Mutating a nanobody against a Flavobacterium Hpt domain

The target, an Hpt domain-containing protein from Flavobacterium sp.: MAINYNLAKVFALADGDTDFVLKIARIFVEDVPKDLKELEKAIKQKKYEEAFLFAHKIKPSLELFGMLITHDDIILIESWAQLKGKRKEIAATFDSIKIQIGKAIKEIKKDYSIQ

The starting nanobody: QVQLQESGGGLVQPGGSLRLSCAASGSTFSLNIAGWYRQAPGKQREPVAISSSKGVTLYAEPVKGRFTISRDNAQNKVYLQMNSLKPEDTAVYYCWLFEATLLQESWGQGTQVTVSS

Backbone model:
Amino acid sequence: MAINYNLAKVFALADGDTDFVLKIARIFVEDVPKDLKELEKAIKQKKYEEAFLFAHKIKPSLELFGMLITHDDIILIESWAQLKGKRKEIAATFDSIKIQIGKAIKEIKKDYSIQ
Amino acid sequence: QVQLQESGGGLVQPGGSLRLSCAASGSTFSLNIAGWYRQAPGKQREPVAISSSKGVTLYAEPVKGRFTISRDNAQNKVYLQMNSLKPEDTAVYYCWLFEATLLQESWGQGTQVTVSS
């Protein structure tokens, strides 16, 4: 089965500091789900400025964790917010983001013994 | 770095049509999310149409039903078919691409579209 995240960039930055890698993994697991809930709420309420802000906030974490396909989907959410689109236009895109982040978090928690 | 080159702009009468083309080239890239922005004189650059490789298309409200974005992934090209053009469509149109492996957006130099009698 394919790995749903890649921490190669974090390992390169860490230069053997495994505590640093663990800290980054914990931050992802703690923070990204909270931001994702706020993004979902903003989309449902068509609060486009909030949707853009939370999508933008999640984006660097997806890059750092090598989740490039999910990163593309987040960019599409940002574009949707700028265009003030209809919810049905990005519902499938958002569902995919939720699924992919959920899979990554499950693997990260297992790999780093979190919670 | 991805290089973007637009073509197909020009002068057209109201009600006319133009097809913009954007050719993307460079080292390593994928044409996952691309689209068109425009900037009218004295206004901020605004998105017009966005396309994803997964088949999602998004349009600004003033152009819905008149403009159609399409893509040719094999040739790394993005198109904007502009029908029923109005004077308010007069702007410089910019090709835009987000390149996922570089985590960078890229912009073309722009092509002028002028809709006038």

The site is mostly helical, running from target Glu63 to Ser96, and mixes acidic side chains with hydrophobic ones. Both chains are numbered sequentially, without an antibody numbering scheme. Every structure and binding verdict here comes from computation, not experiment. Each mutant is built from and compared with the working design, the best so far.

What does A34V do in CDR1, where the binder's Ala34 has no steady contact with the target?

Prediction: It is expected to hurt badly. The mutant cannot be docked reliably, and the contacts do not explain why.

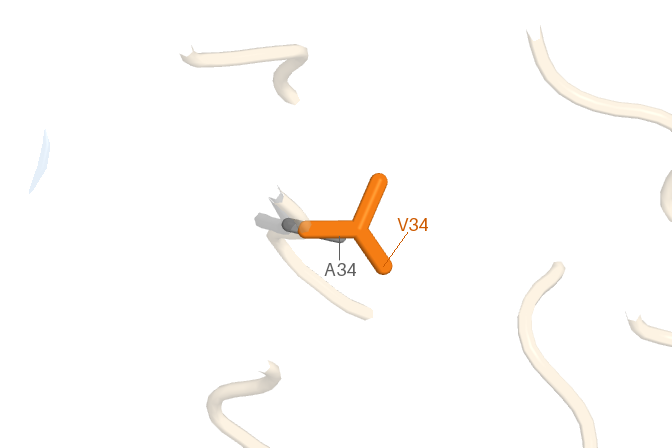
A34V, with the old side chain gray and the new one orange; target residues, blue in these close-ups, are too distant to appear. Throughout, dashed lines are the polar contacts of just the one model drawn; the text counts only contacts that most of the models share.

How does N32S/I50Q fare? Binder Asn32 hydrogen-bonds to target Asp72, and Ile50, in CDR2, rests against target Ser79.

Prediction: Predicted affinity decreases sharply, and the binding mode becomes uncertain. Serine may fall short of Asp72, or glutamine may be too polar for its surroundings.

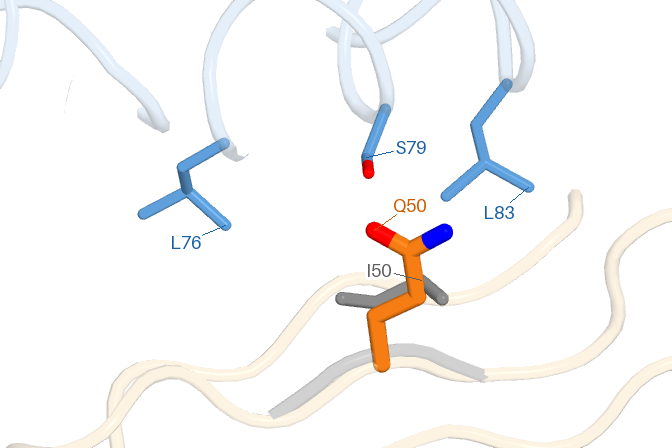
I50Q, overlaid on the working design's pose, with target Leu76, Ser79 and Leu83.

What about N32Y/S52V/L103N? Besides Asn32, this replaces Ser52, which touches target Leu76, and CDR3's Leu103, which touches target Glu63 and His71.

Prediction: The trio is expected to hurt greatly, leaving no dependable complex. Lost polar or hydrophobic contacts could each be responsible.

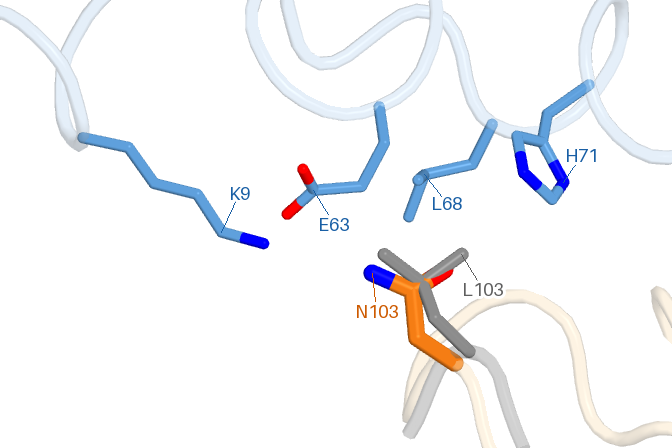
L103N, overlaid on the working design's pose, with target Glu63, Leu68 and His71.

What follows from I33F/V56F/F98T? Binder Ile33 contacts target Asp72 and Ile75, Val56 contacts Leu76, and Phe98 contacts His71 and Ile75.

Prediction: A large decrease in predicted affinity, with no clear placement. The added rings may crowd the helix, though the three effects cannot be separated.

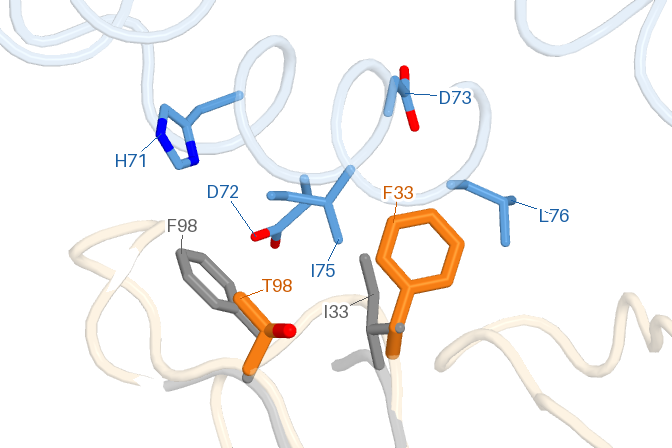
I33F and F98T, overlaid on the working design's pose, with target His71, Asp72, Ile75 and Leu76.

And F98H alone, changing the CDR3 ring that lies against target His71 and Ile75?

Prediction: Predicted affinity increases greatly, and this becomes the working design. His98 keeps the Ile75 contact but loses His71. A smaller, polar ring may sit more comfortably near the acidic Asp72, although no new bond accounts for the gain.

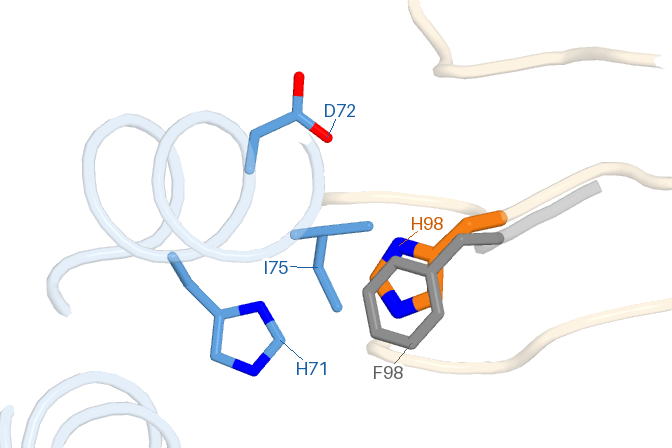
F98H with target His71, Asp72 and Ile75.

How does CDR2 respond to S53Y/V56P/Y59P? Ser53 has no steady contact, Val56 meets target Leu76, and Tyr59 only grazes target Leu83.

Prediction: These mutations are expected to hurt severely, and no convincing complex forms. Two prolines could distort the backbone, or tyrosine could be too bulky.

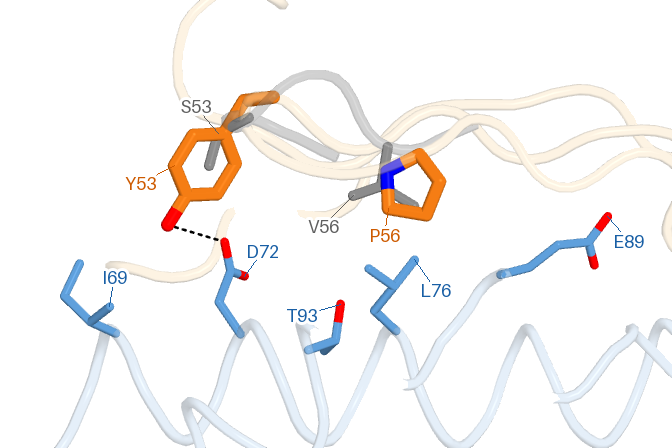
V56P and S53Y with target Ile69, Asp72, Leu76 and Glu89.

What happens with I33K, which puts a positive charge where isoleucine touches target Asp72 and Ile75?

Prediction: Predicted affinity decreases. Lys33 forms a salt bridge with Asp72, hydrogen-bonds to its backbone and touches Ile75 and Leu76, but binder Ile50 loses target Ser79. Accommodating the long side chain may shift the interface, costing more than the new bonds return.

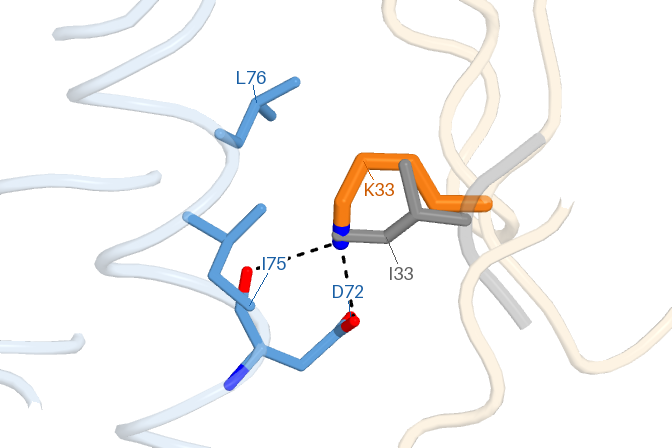
I33K with target Asp72, Ile75 and Leu76.

What of I33T/A100K, which replaces the same isoleucine along with a CDR3 alanine that just brushes target Leu68 and Asp72?

Prediction: The pair is expected to help and joins the working design. Binder Thr33 and Ser53 now both hydrogen-bond to Asp72, and Lys100 lies against it. Small hydroxyl donors and a nearby positive charge plausibly suit this carboxylate, but neither mutation can be credited alone.

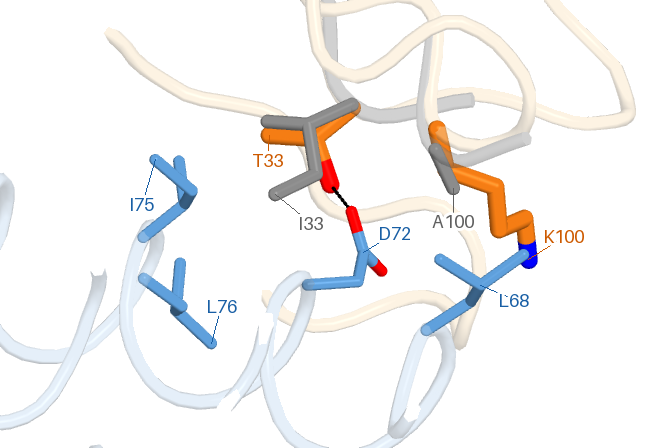
I33T and A100K with target Leu68, Asp72, Ile75 and Leu76.

Where does K54H/L58F/T101N lead? Binder Lys54 forms a salt bridge with target Asp73, Leu58 nestles among Leu76, Ser79, Trp80, Leu83 and Glu89, and Thr101 skims Leu68.

Prediction: To a steep decrease in predicted affinity and an unresolved binding mode. Mostly neutral histidine probably forfeits the salt bridge, and phenylalanine may not fit leucine's space.

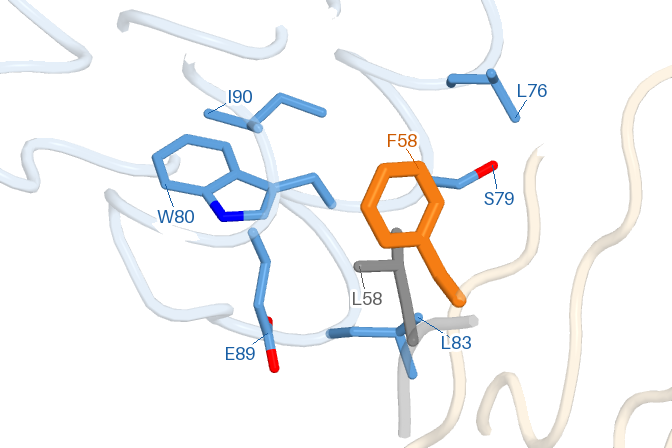
L58F with target Leu76, Trp80, Leu83 and Glu89.

What is the effect of S52E/K54G/L103G? Ser52 meets target Leu76, Lys54 pairs with Asp73, and Leu103 now covers Glu63, Leu68 and His71.

Prediction: It is expected to hurt a great deal, with no reliable docking. The glycines remove two contacting side chains, and glutamate brings negative charge toward an acidic surface, so several causes are plausible.

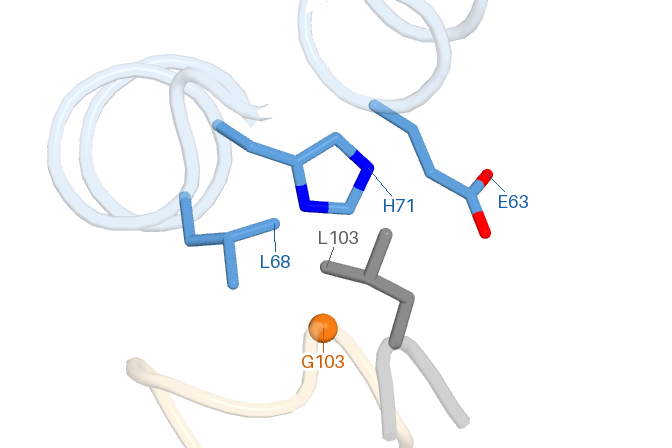
L103G with target Glu63, Leu68 and His71.

How about L103V by itself, shortening the side chain over target Glu63, Leu68 and His71?

Prediction: Predicted affinity is essentially unchanged, so the working design keeps leucine. Valine retains Glu63 and His71, suggesting that the lost Leu68 contact matters little.

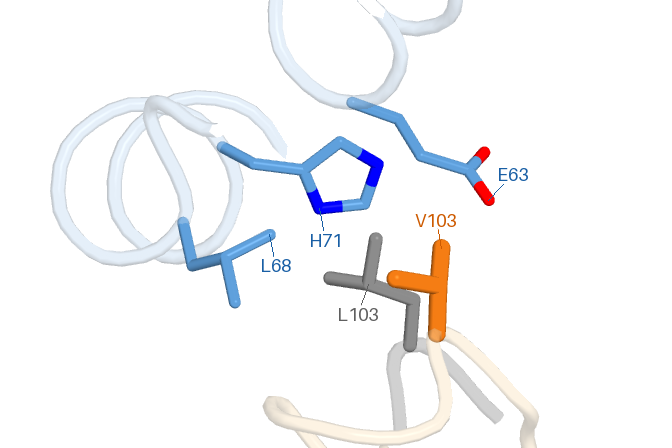
L103V with target Glu63, Leu68 and His71.

What if that mutation is part of L31G/V56I/L103V? CDR1's Leu31 has no steady contact, and Val56 leans on target Leu76.

Prediction: Predicted affinity increases, and all three are carried forward. Gly31 makes no steady contact, Ile56 still meets Leu76, and Val103 touches Glu63 and His71. Since L103V alone was neutral, the gain probably comes from fuller coverage of Leu76, a more accommodating CDR1, or both.

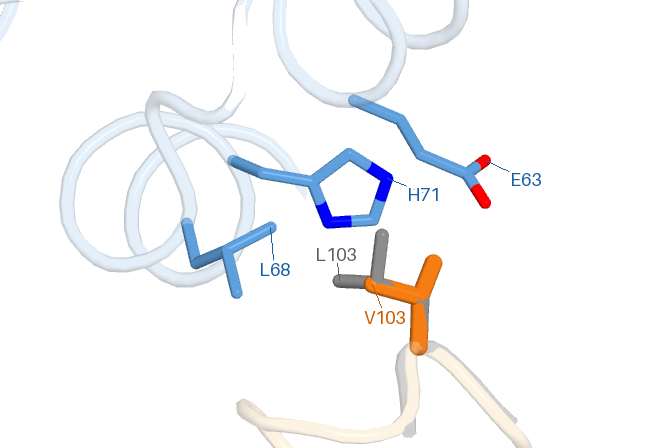
L103V, within the triple mutant, with target Glu63, Leu68 and His71.

What does T101Q do at a CDR3 position in only glancing contact with target Leu68?

Prediction: It is expected neither to help nor to hurt, and is not kept. Glutamine is just as peripheral, so its extra length apparently finds no partner.

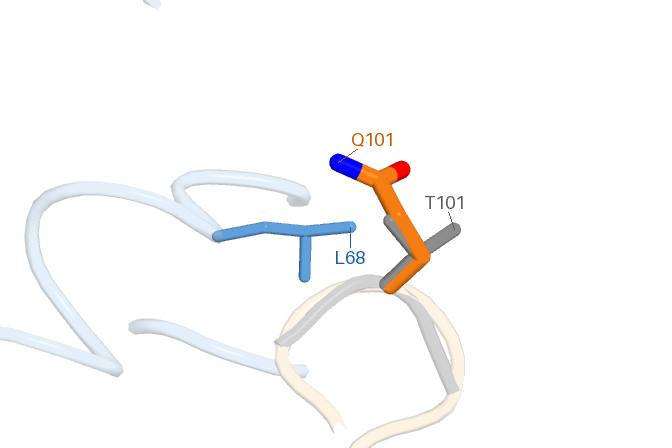
T101Q with target Leu68.

How does S52T/S53A/Y59H compare? Binder Ser52 touches target Leu76, Ser53 hydrogen-bonds to Asp72, and Tyr59 lightly touches Leu83.

Prediction: Predicted affinity decreases heavily, and the nanobody's placement is uncertain. Alanine cannot supply the hydroxyl bond to Asp72, and threonine may crowd Leu76, but neither is tested alone.

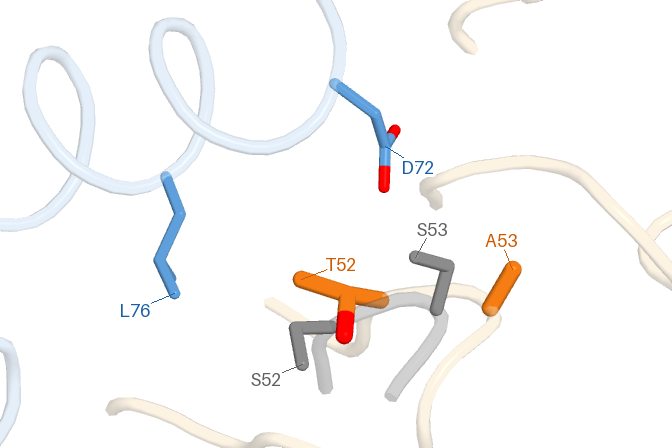
S52T and S53A with target Asp72 and Leu76.

What comes of F29V/A34V/K100R? CDR1's Phe29 and Ala34 lack steady contacts, while Lys100 lies against target Ile69 and Asp72.

Prediction: Little change in predicted affinity, so the working design stands. Neither valine engages the target, and Arg100 keeps the charge while adding a Leu68 contact. A34V is tolerated here, so its earlier penalty seems to depend on the surrounding sequence.

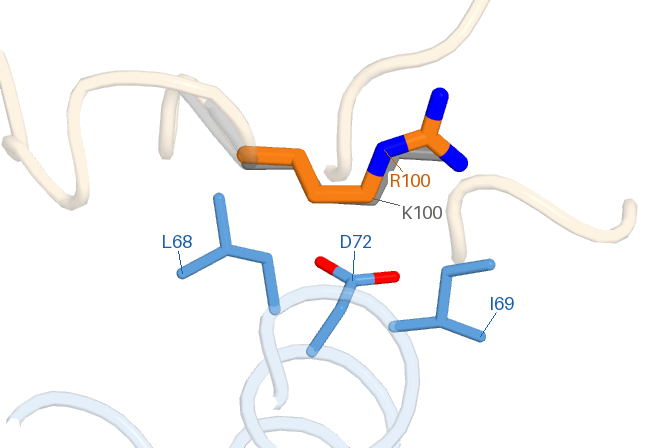
K100R with target Leu68, Ile69 and Asp72.

What about S53Y/L58V, replacing the serine bonded to target Asp72 and the leucine among target Leu76, Trp80, Leu83 and Glu89?

Prediction: Together they are expected to hurt greatly, giving no trustworthy complex. Tyrosine probably cannot reproduce serine's bond, and valine may fit the hydrophobic patch poorly.

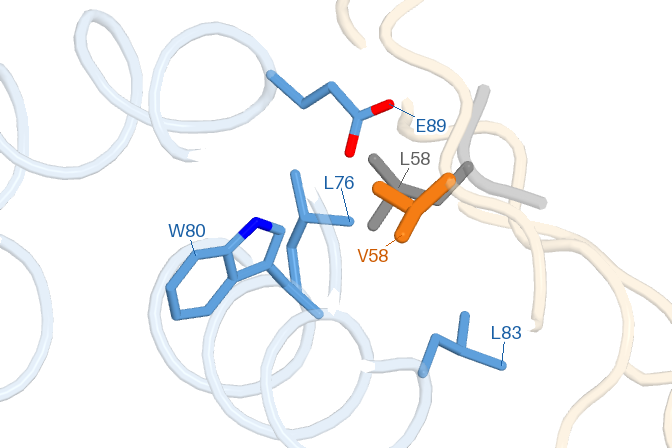
L58V with target Leu76, Trp80, Leu83 and Glu89.

How does L58I/H98L turn out, changing that same leucine and the histidine resting on target Ile75?

Prediction: Predicted affinity decreases sharply, with no settled binding mode. Isoleucine branches closer to the backbone than leucine and may fit differently, while Leu98 gives up the polar ring. Either could explain the loss.

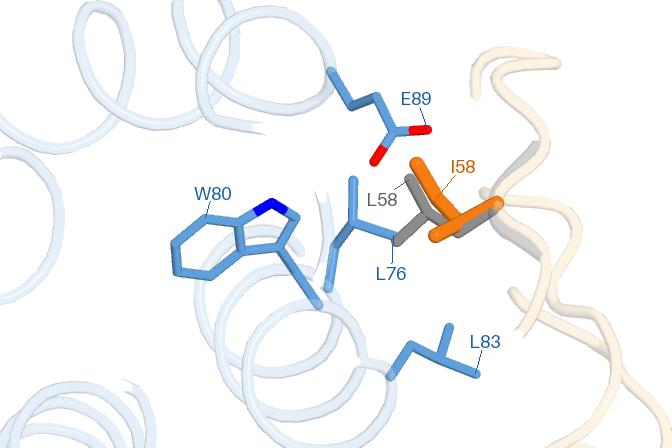
L58I, overlaid on the working design's pose, with target Leu76, Trp80, Leu83 and Glu89.

The best design overall is L31G/I33T/V56I/F98H/A100K/L103V, with a confidently modelled interface and much higher predicted affinity than the start.

Its sequence: QVQLQESGGGLVQPGGSLRLSCAASGSTFSGNTAGWYRQAPGKQREPVAISSSKGITLYAEPVKGRFTISRDNAQNKVYLQMNSLKPEDTAVYYCWLHEKTLVQESWGQGTQVTVSS

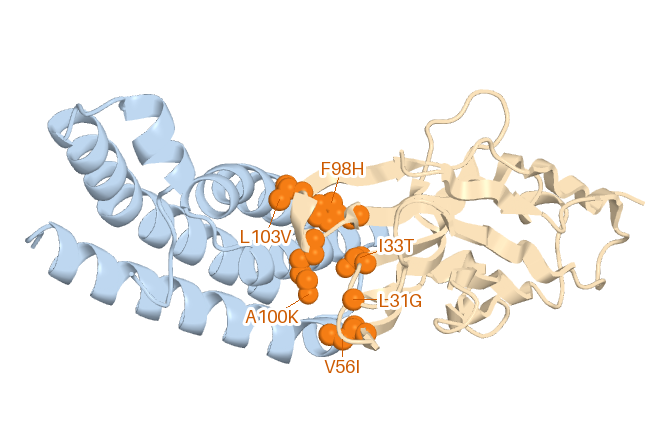
The final complex, with the target pale blue, the binder pale orange and the mutated side chains as orange spheres.

The predictions favor a binder that meets the target's acids with suitably sized polar groups. Target Asp72 takes hydrogen bonds from Thr33 and Ser53, with lysine or arginine nearby at binder position 100. Target Asp73 and Glu89 pair with Lys54 and framework Lys64, although the latter also sits near the like-charged target Lys86.

On the nonpolar surface, target Ile75 is covered by Trp96 and His98, and histidine at 98 is the clearest single gain. Target Leu76 is met by Ser52, Ile56 and Leu58, with Leu58 also reaching Trp80 and Leu83. Binder Ile50 rests on target Ser79, and framework Pro47 on Gln82 and Leu83. Leucine or valine serves at binder position 103.

The predictions argue against lysine at binder position 33, despite its salt bridge. They also discourage replacing Ser52, Ser53, Lys54 or Leu58, or putting proline in CDR2, though those warnings rest entirely on mutants carrying several changes.